The target is a YwbE family protein: MGPERQATTRSAIKAGITVDVVQKQDQRSGTLTRGVVSAILTNSATHPHGIKVRLTDGRVGRVQAIINTGADAGQKS

The starting antibody Fv, with VH and VL each numbered sequentially, is: VH: EVKLDETGGGLVQPGRPMKLSCVASGFSLSLLWMNWVRQSPEKGLEWVAQITPWSAGGETYYSDSVKGRFTISRDDSKSSVYLQMNNLRVEDMGIYYCTGQYSDIEYWGQGTSVTVSS VL: DVVMTQTPLSLPVSLGDQASISCRSSQSLLHSGGFNLLRWYLQKPGQSPKVLIYKASNRDSGVPDRFSGSGSGTDFTLKISRVEAEDLGVYFCSQTLQLPITFGGGTKLEIK

In silico complex, binder last:
């Protein structure tokens, strides 16, 4: 599953994983917030704008990437 | 090798259209905020348009100087971003750069020249 | 719109000199996350701009440590501790906190 599909598919995301999210205030700047998922807020199986999550520090955003070792934005998928 | 390549520039008369293309090689642009930025001696570097990744809504934004005349679009399956420029004016001339950003990483193409002259 | 003002417009130097370039913004560039959305670029003749510094003070990959960025809010500085020939060109600052993205007018670093 490609990185963009992982960000928009609820089943690819679970509490305890590290993600990059975009908060509502950052949608135009593209500023990303990295954190650990505490809750998944999107109820549907997919969302075209990214799965909405709450991070452990309370911030809320839509997932843009799941962070794991060896994966970066801009690399071939 | 990782790069952005702009094409489609050239000489155009005022009032006429032109379409620019930007192709990514060696990486996927699907997660990137994509922009067009132009450069001229008179105005320096000037942001023109942005399209967000589809995962962030695919929203488009335009500078006031081009709003209503220019359209940015993307086709991630072709690793491409486009700028359709309608009703070109002399003040639109310059070098047009395609840029892409994800997090702290930013890519710039080498630019394509647009000359608007009667 | 956020206006970006660079000084000086031209900075003649000898090789080995320290150089300092100022960038001021008409509004604070401080993000709610505690960092400033200010970038520095170098454009060499015939080339596109290349990123040197992001978030005001972080060097991009491969940028020599003689380049340093500092500042917060509305006042930012790029310093080059020992200018080399490869450093010559036009330096730009930019803000990405809000659209439109805006750029400084440039500072030409050249041999006196």

All structures and binding changes below are computed predictions rather than measurements.

## Step 1: VL H31I

VL His31 hydrogen-bonds to target Asp26 and rests against it and Thr31. With H31I, predicted affinity goes sharply down, and the starting sequence remains the working design. The variant has no reliable pose. Isoleucine cannot donate a hydrogen bond, so it probably suits the aspartate poorly.

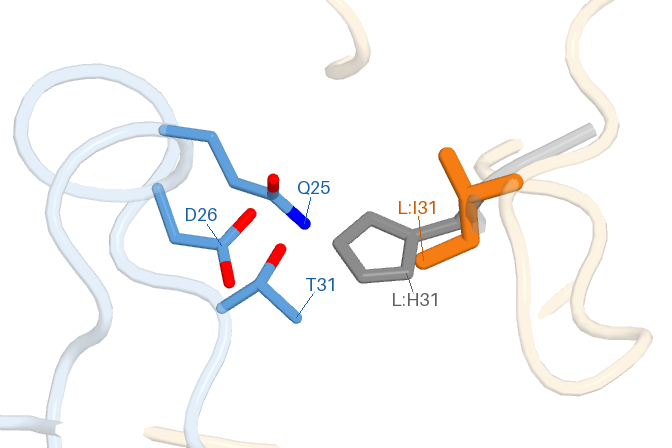
VL H31I overlaid on the earlier pose, with the old side chain gray, the new one orange and target Gln25, Asp26 and Thr31 blue. Here and below, any dashes link polar atoms that lie close in one sampled model; the text follows the consensus of the predictions, so the two can differ.

## Step 2: VH W33V and VL L37T

VH Trp33 lies against target Val22, Gly30, Leu32 and Gln64 and hydrogen-bonds to the Gln27 backbone. VL Leu37 grazes target Thr31. The predicted effect on binding is strongly negative, and no dependable complex emerges. Losing the broad indole ring is the likelier cause, though neither substitution is tested alone.

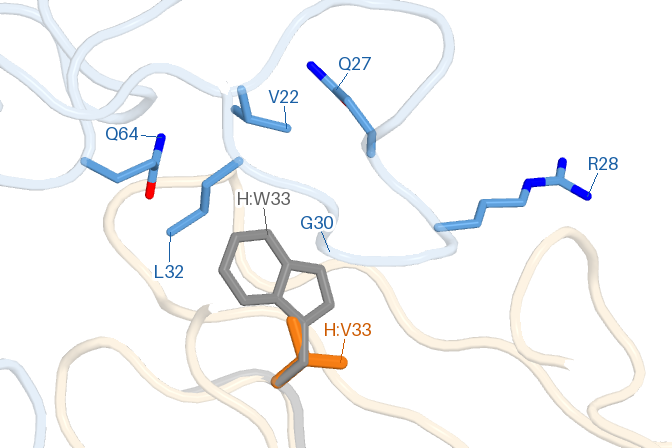
VH W33V overlaid on the earlier pose, near target Val22, Gln27, Gly30, Leu32 and Gln64.

## Step 3: VH W54R and VH S103N

VH Trp54 brushes target Pro48 and His49, and VH Ser103 just reaches target Leu32. According to the prediction, the pair makes the binder better at holding the target, and both join the working design.

VH Asn103 sits against target Leu32 and hydrogen-bonds to its backbone, while VH Arg54 only skims target Pro48. VH Tyr102 loses contact with target Ala73. Asparagine's longer reach may explain the gain, but the credit cannot be divided.

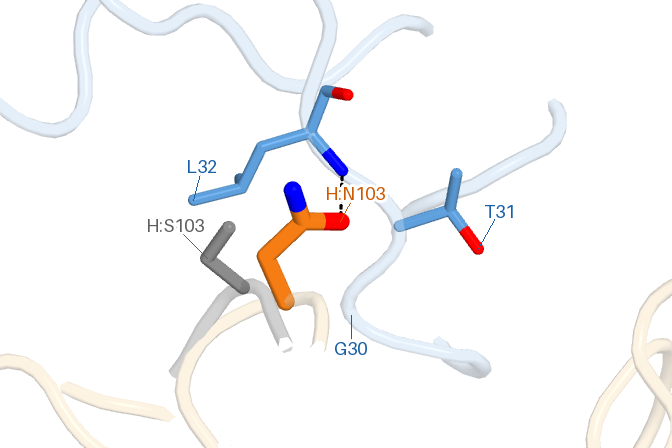
VH S103N with target Gly30, Thr31 and Leu32.

## Step 4: VH S55I

VH Ser55 touches target Glu4 and hydrogen-bonds to Gln64, while its backbone bonds to target Gly50 and Gln64. S55I gives a predicted affinity gain and is kept.

Isoleucine trades those bonds for packing against target Glu4, Thr8, His49, Gly50 and Gln64. The VH Ala56 backbone gains a bond to target Gln27, although VH Leu31 and Trp33 lose touch with target Pro3 and Gln64, respectively. A branched side chain probably fills this site better than serine.

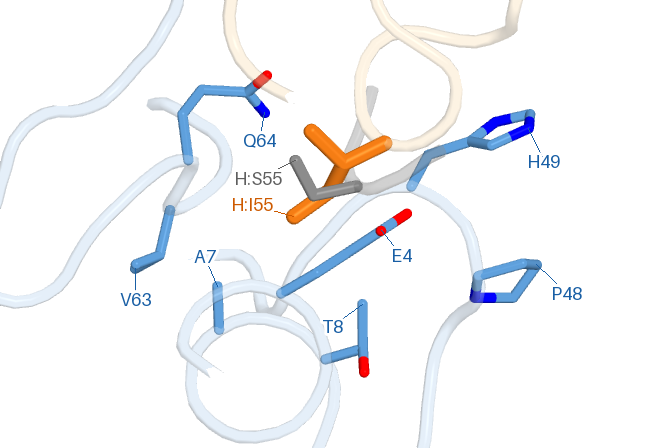
VH S55I among target Glu4, Thr8, His49 and Gln64.

## Step 5: VH Y102F

VH Tyr102 hydrogen-bonds to target Asp20 and leans on it and Leu32. Y102F is expected to weaken binding greatly and is discarded. Its placement is uncertain, but phenylalanine lacks only the hydroxyl, which suggests that the bond to the carboxylate matters.

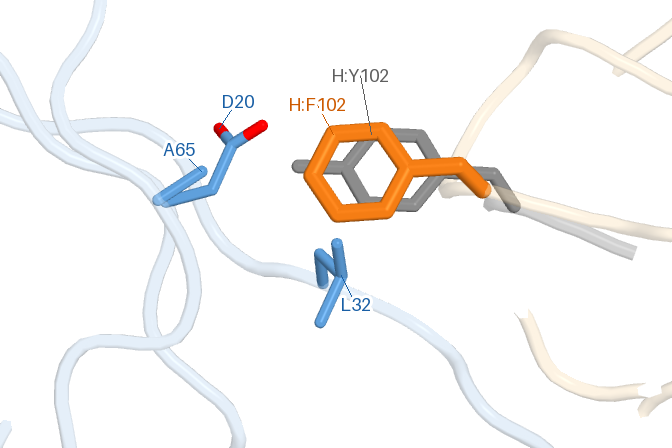
VH Y102F with target Asp20, Leu32 and Ala65.

## Step 6: VL L99Y

VL Leu99 lies against target Arg28. The modelled effect of L99Y is highly detrimental, so leucine stays. Tyrosine keeps that contact and adds a hydrogen bond to the arginine's backbone, but VH Ala56 loses its bond to target Gln27, and VL His31 leaves target Thr31. The larger ring may shift the interface, costing more than one new bond repays.

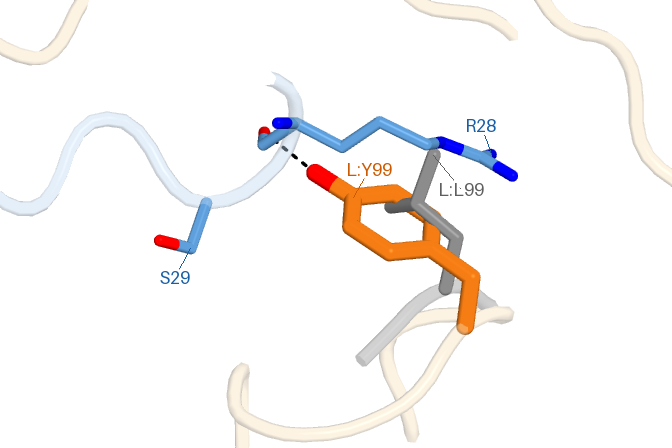
VL L99Y beside target Arg28 and Ser29.

## Step 7: VH G57Y and VH Y102F

VH Gly57 lightly touches target Gln27 and His49, and VH Tyr102 bonds to target Asp20. Predicted affinity goes far down, without a trustworthy pose. Y102F is already damaging alone, so this shows only that G57Y does not rescue it.

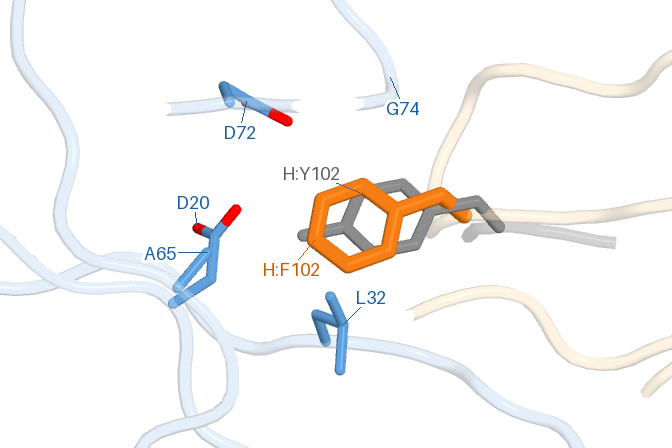
VH Y102F near target Asp20, Leu32, Ala65, Asp72 and Gly74.

## Step 8: VH Y102T and VH N103D

VH Tyr102 and Asn103 both touch target Leu32, bonding to target Asp20 and the Leu32 backbone, respectively. The computed effect is strongly negative, and the binding mode is unresolved. Threonine is probably too short to reach the carboxylate, while aspartate replaces a hydrogen-bond donor with a negative charge. Either could hurt.

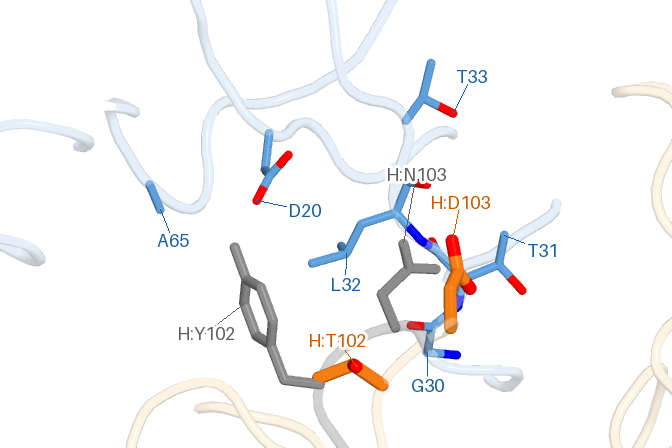
VH Y102T and N103D overlaid on the earlier pose, near target Asp20, Thr31 and Leu32.

## Step 9: VH A56L

VH Ala56 bonds through its backbone to target Gln27. A56L is predicted to make the binder worse at holding the target and is dropped. Leucine reaches target Val22 and Gln64, and VH Tyr61 and Asn103 gain bonds to target Arg28 and Gly30, respectively. However, the bond to target Gln27 disappears, perhaps because extra bulk displaces the loop.

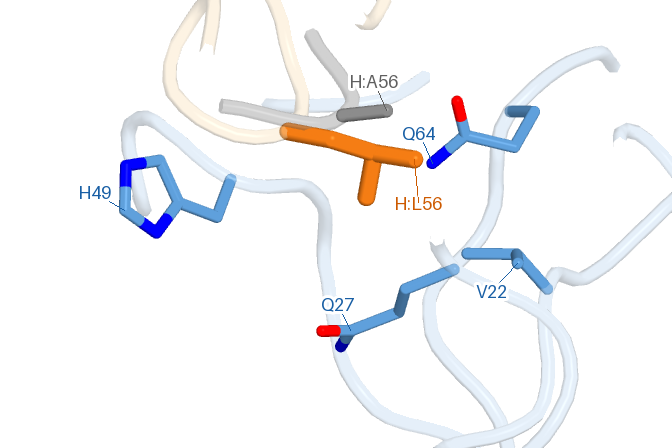
VH A56L with target Val22, Gln27, His49 and Gln64.

## Step 10: VH A56H

The same alanine, bonded to target Gln27, now becomes histidine. The result is a large predicted affinity loss. VH His56 touches target Val22 and bonds to Gln64 and the His49 backbone. Meanwhile, VH Ile55 leaves target His49 and Gly50, and VH Tyr102 loses its bond to target Asp20. Again, a larger residue seems to disturb more valuable contacts.

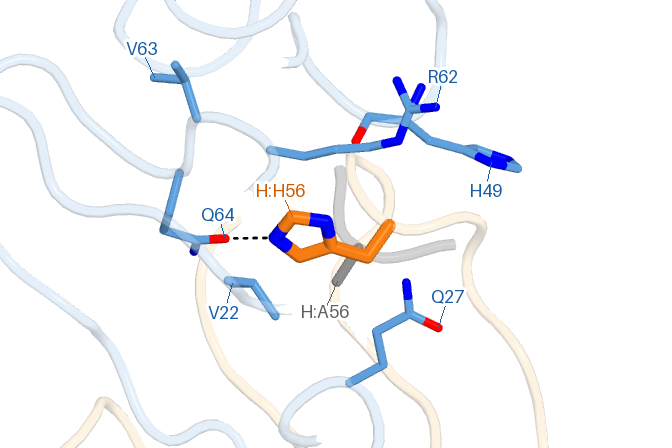
VH A56H with target Val22, Gln27, His49 and Gln64.

## Step 11: VH I55G and VL F35I

VH Ile55 nestles among target Glu4, Thr8, His49, Gly50 and Gln64, and VL Phe35 rests on target Thr31. The pair is expected to weaken binding severely and yields no reliable pose. Both substitutions remove packing surface, and glycine may loosen the loop, but their effects cannot be separated.

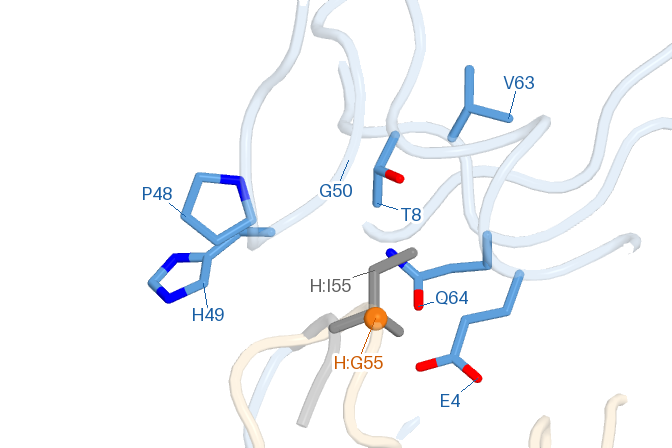
VH I55G among target Glu4, Thr8, His49, Gly50 and Gln64.

## Step 12: VH R54W and VH I55Y

In the working design, VH Arg54 forms a salt bridge with target Glu4, which also borders VH Ile55. The predicted effect is very detrimental, and the complex is poorly defined. Restoring tryptophan removes the charge, and tyrosine may be too large for isoleucine's site.

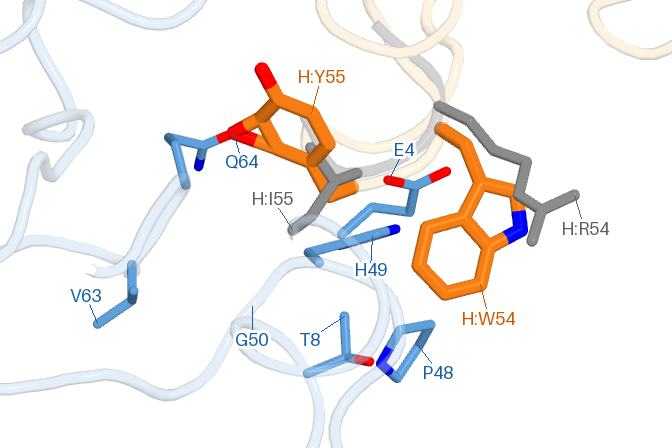
VH R54W and I55Y near target Glu4, Thr8, Pro48, His49 and Gln64.

## Step 13: VH T52L

VH Thr52 makes only glancing contact with target Gln27. Predicted affinity goes up, and T52L is carried forward. Leucine settles against that glutamine, probably because it reaches farther than threonine. This appears to outweigh losing the VH Ala56 bond to target Gln27 and the VL His31 contact with target Thr31.

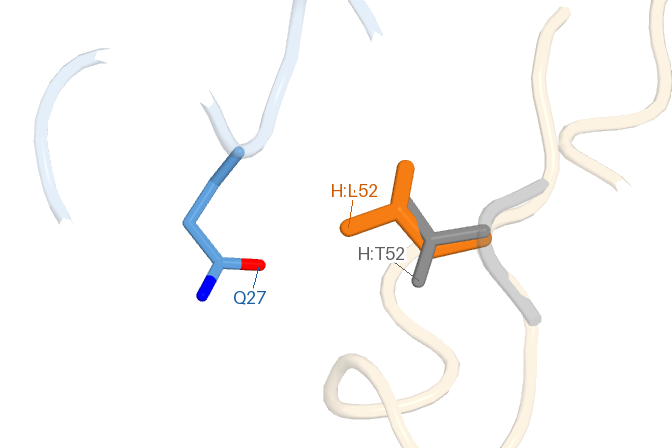
VH T52L beside target Gln27.

## Step 14: VL N36S and VL T96N

VL Asn36 has no lasting target contact, and VL Thr96 grazes target Ser29. The predicted effect is positive, and both substitutions are kept.

VL Asn96 bonds to target Arg28 through both backbone and side chain, and also to the target Ser29 backbone. VH Ala56 regains its bond to target Gln27, while VH Trp33 leaves target Val22. The new amide is the likelier contributor, though VL Ser36, still without stable contact, could act indirectly.

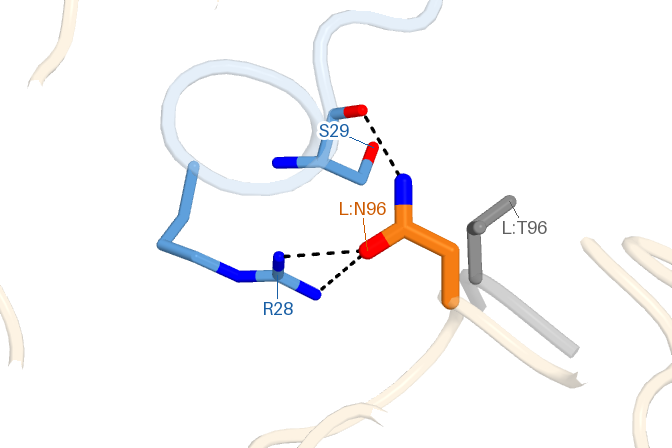
VL T96N with target Arg28 and Ser29.

## Step 15: VH I55T

VH Ile55 now contacts target Thr8, His49, Gly50 and Gln64. According to the prediction, I55T leaves the binder about as good at holding the target, and isoleucine stays.

Threonine touches target Glu4 and restores serine's bonds to target Gly50 and Gln64. VH Leu31 and Trp33 recover some packing, but VL Asn96 loses its bonds to target Arg28. Both side chains branch at the beta carbon, so shape may matter more than polarity here.

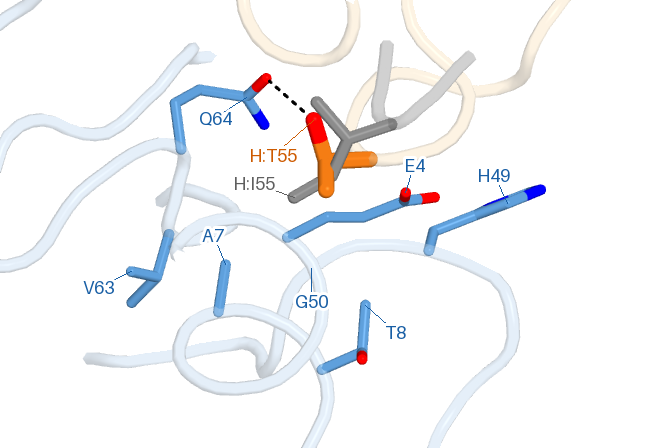
VH I55T among target Glu4, Thr8, His49, Gly50 and Gln64.

## Step 16: VH L29F and VH I105D

Neither VH Leu29 nor Ile105 consistently touches the target. The pair gives a predicted affinity loss and is set aside. VH Asp105 forms a salt bridge with target Lys76, but VH Ala56 and VL Asn96 lose their backbone bonds to target Gln27 and Arg28. Either substitution might alter how the loops are supported; the contacts do not say which.

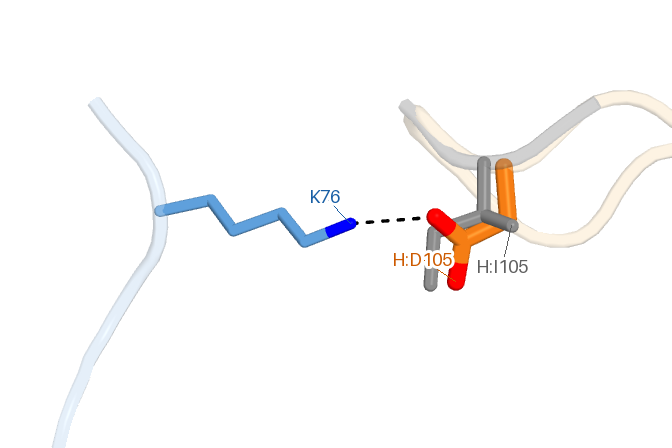
VH I105D beside target Lys76.

## Step 17: VH I55Q and VH Y102V

VH Ile55 sits among target Thr8, His49, Gly50 and Gln64, and VH Tyr102 bonds to target Asp20. The pair is expected to weaken binding greatly. Glutamine keeps much of the packing and bonds to the target Val63 backbone. Valine touches target Leu32 but misses Asp20, a likely cause given step 5, and VH Trp33 loses contact with target Leu32.

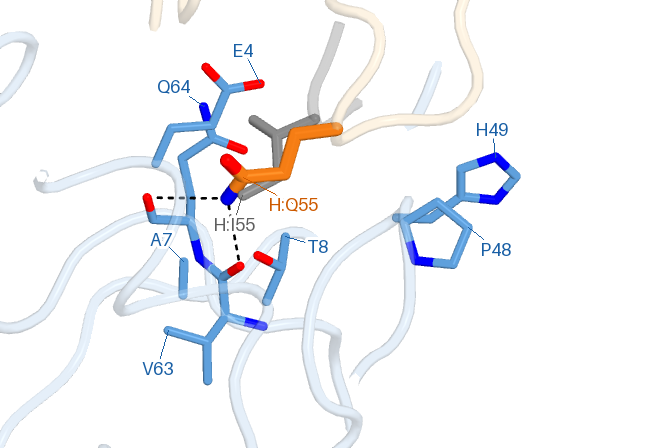
VH I55Q near target Thr8, His49, Val63 and Gln64.

## What the target favors

The best design carries VH T52L, W54R, S55I and S103N with VL N36S and T96N. It has a confidently modelled interface and is predicted to bind far better than the start: VH: EVKLDETGGGLVQPGRPMKLSCVASGFSLSLLWMNWVRQSPEKGLEWVAQILPRIAGGETYYSDSVKGRFTISRDDSKSSVYLQMNNLRVEDMGIYYCTGQYNDIEYWGQGTSVTVSS VL: DVVMTQTPLSLPVSLGDQASISCRSSQSLLHSGGFSLLRWYLQKPGQSPKVLIYKASNRDSGVPDRFSGSGSGTDFTLKISRVEAEDLGVYFCSQNLQLPITFGGGTKLEIK

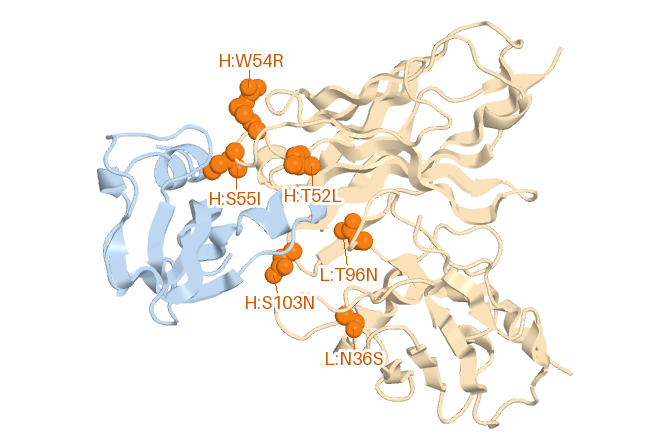
The final complex, with the target pale blue, the binder pale orange and substituted side chains as orange spheres.

The predictions favor a mix of packing and hydrogen bonds along target Asp26 to Leu32. Aromatic VH Trp33, VH Tyr61 and VL Phe35 supply packing, as do the leucines at VH 52 and VL 99. VL His31 bonds to target Asp26, while VH Gln50, VH Asn103 and VL Asn96 bond to the target backbone, though each asparagine is tested only alongside another substitution. Outside this stretch, they favor tyrosine at VH 102, with its hydroxyl on target Asp20, and a compact branched residue, isoleucine or threonine, at VH 55.

They disfavor enlarging VH Ala56 or VL Leu99 and removing the hydrogen-bond partners of target Asp20 and Asp26. A new hydrogen bond or salt bridge should always be weighed against what it displaces elsewhere.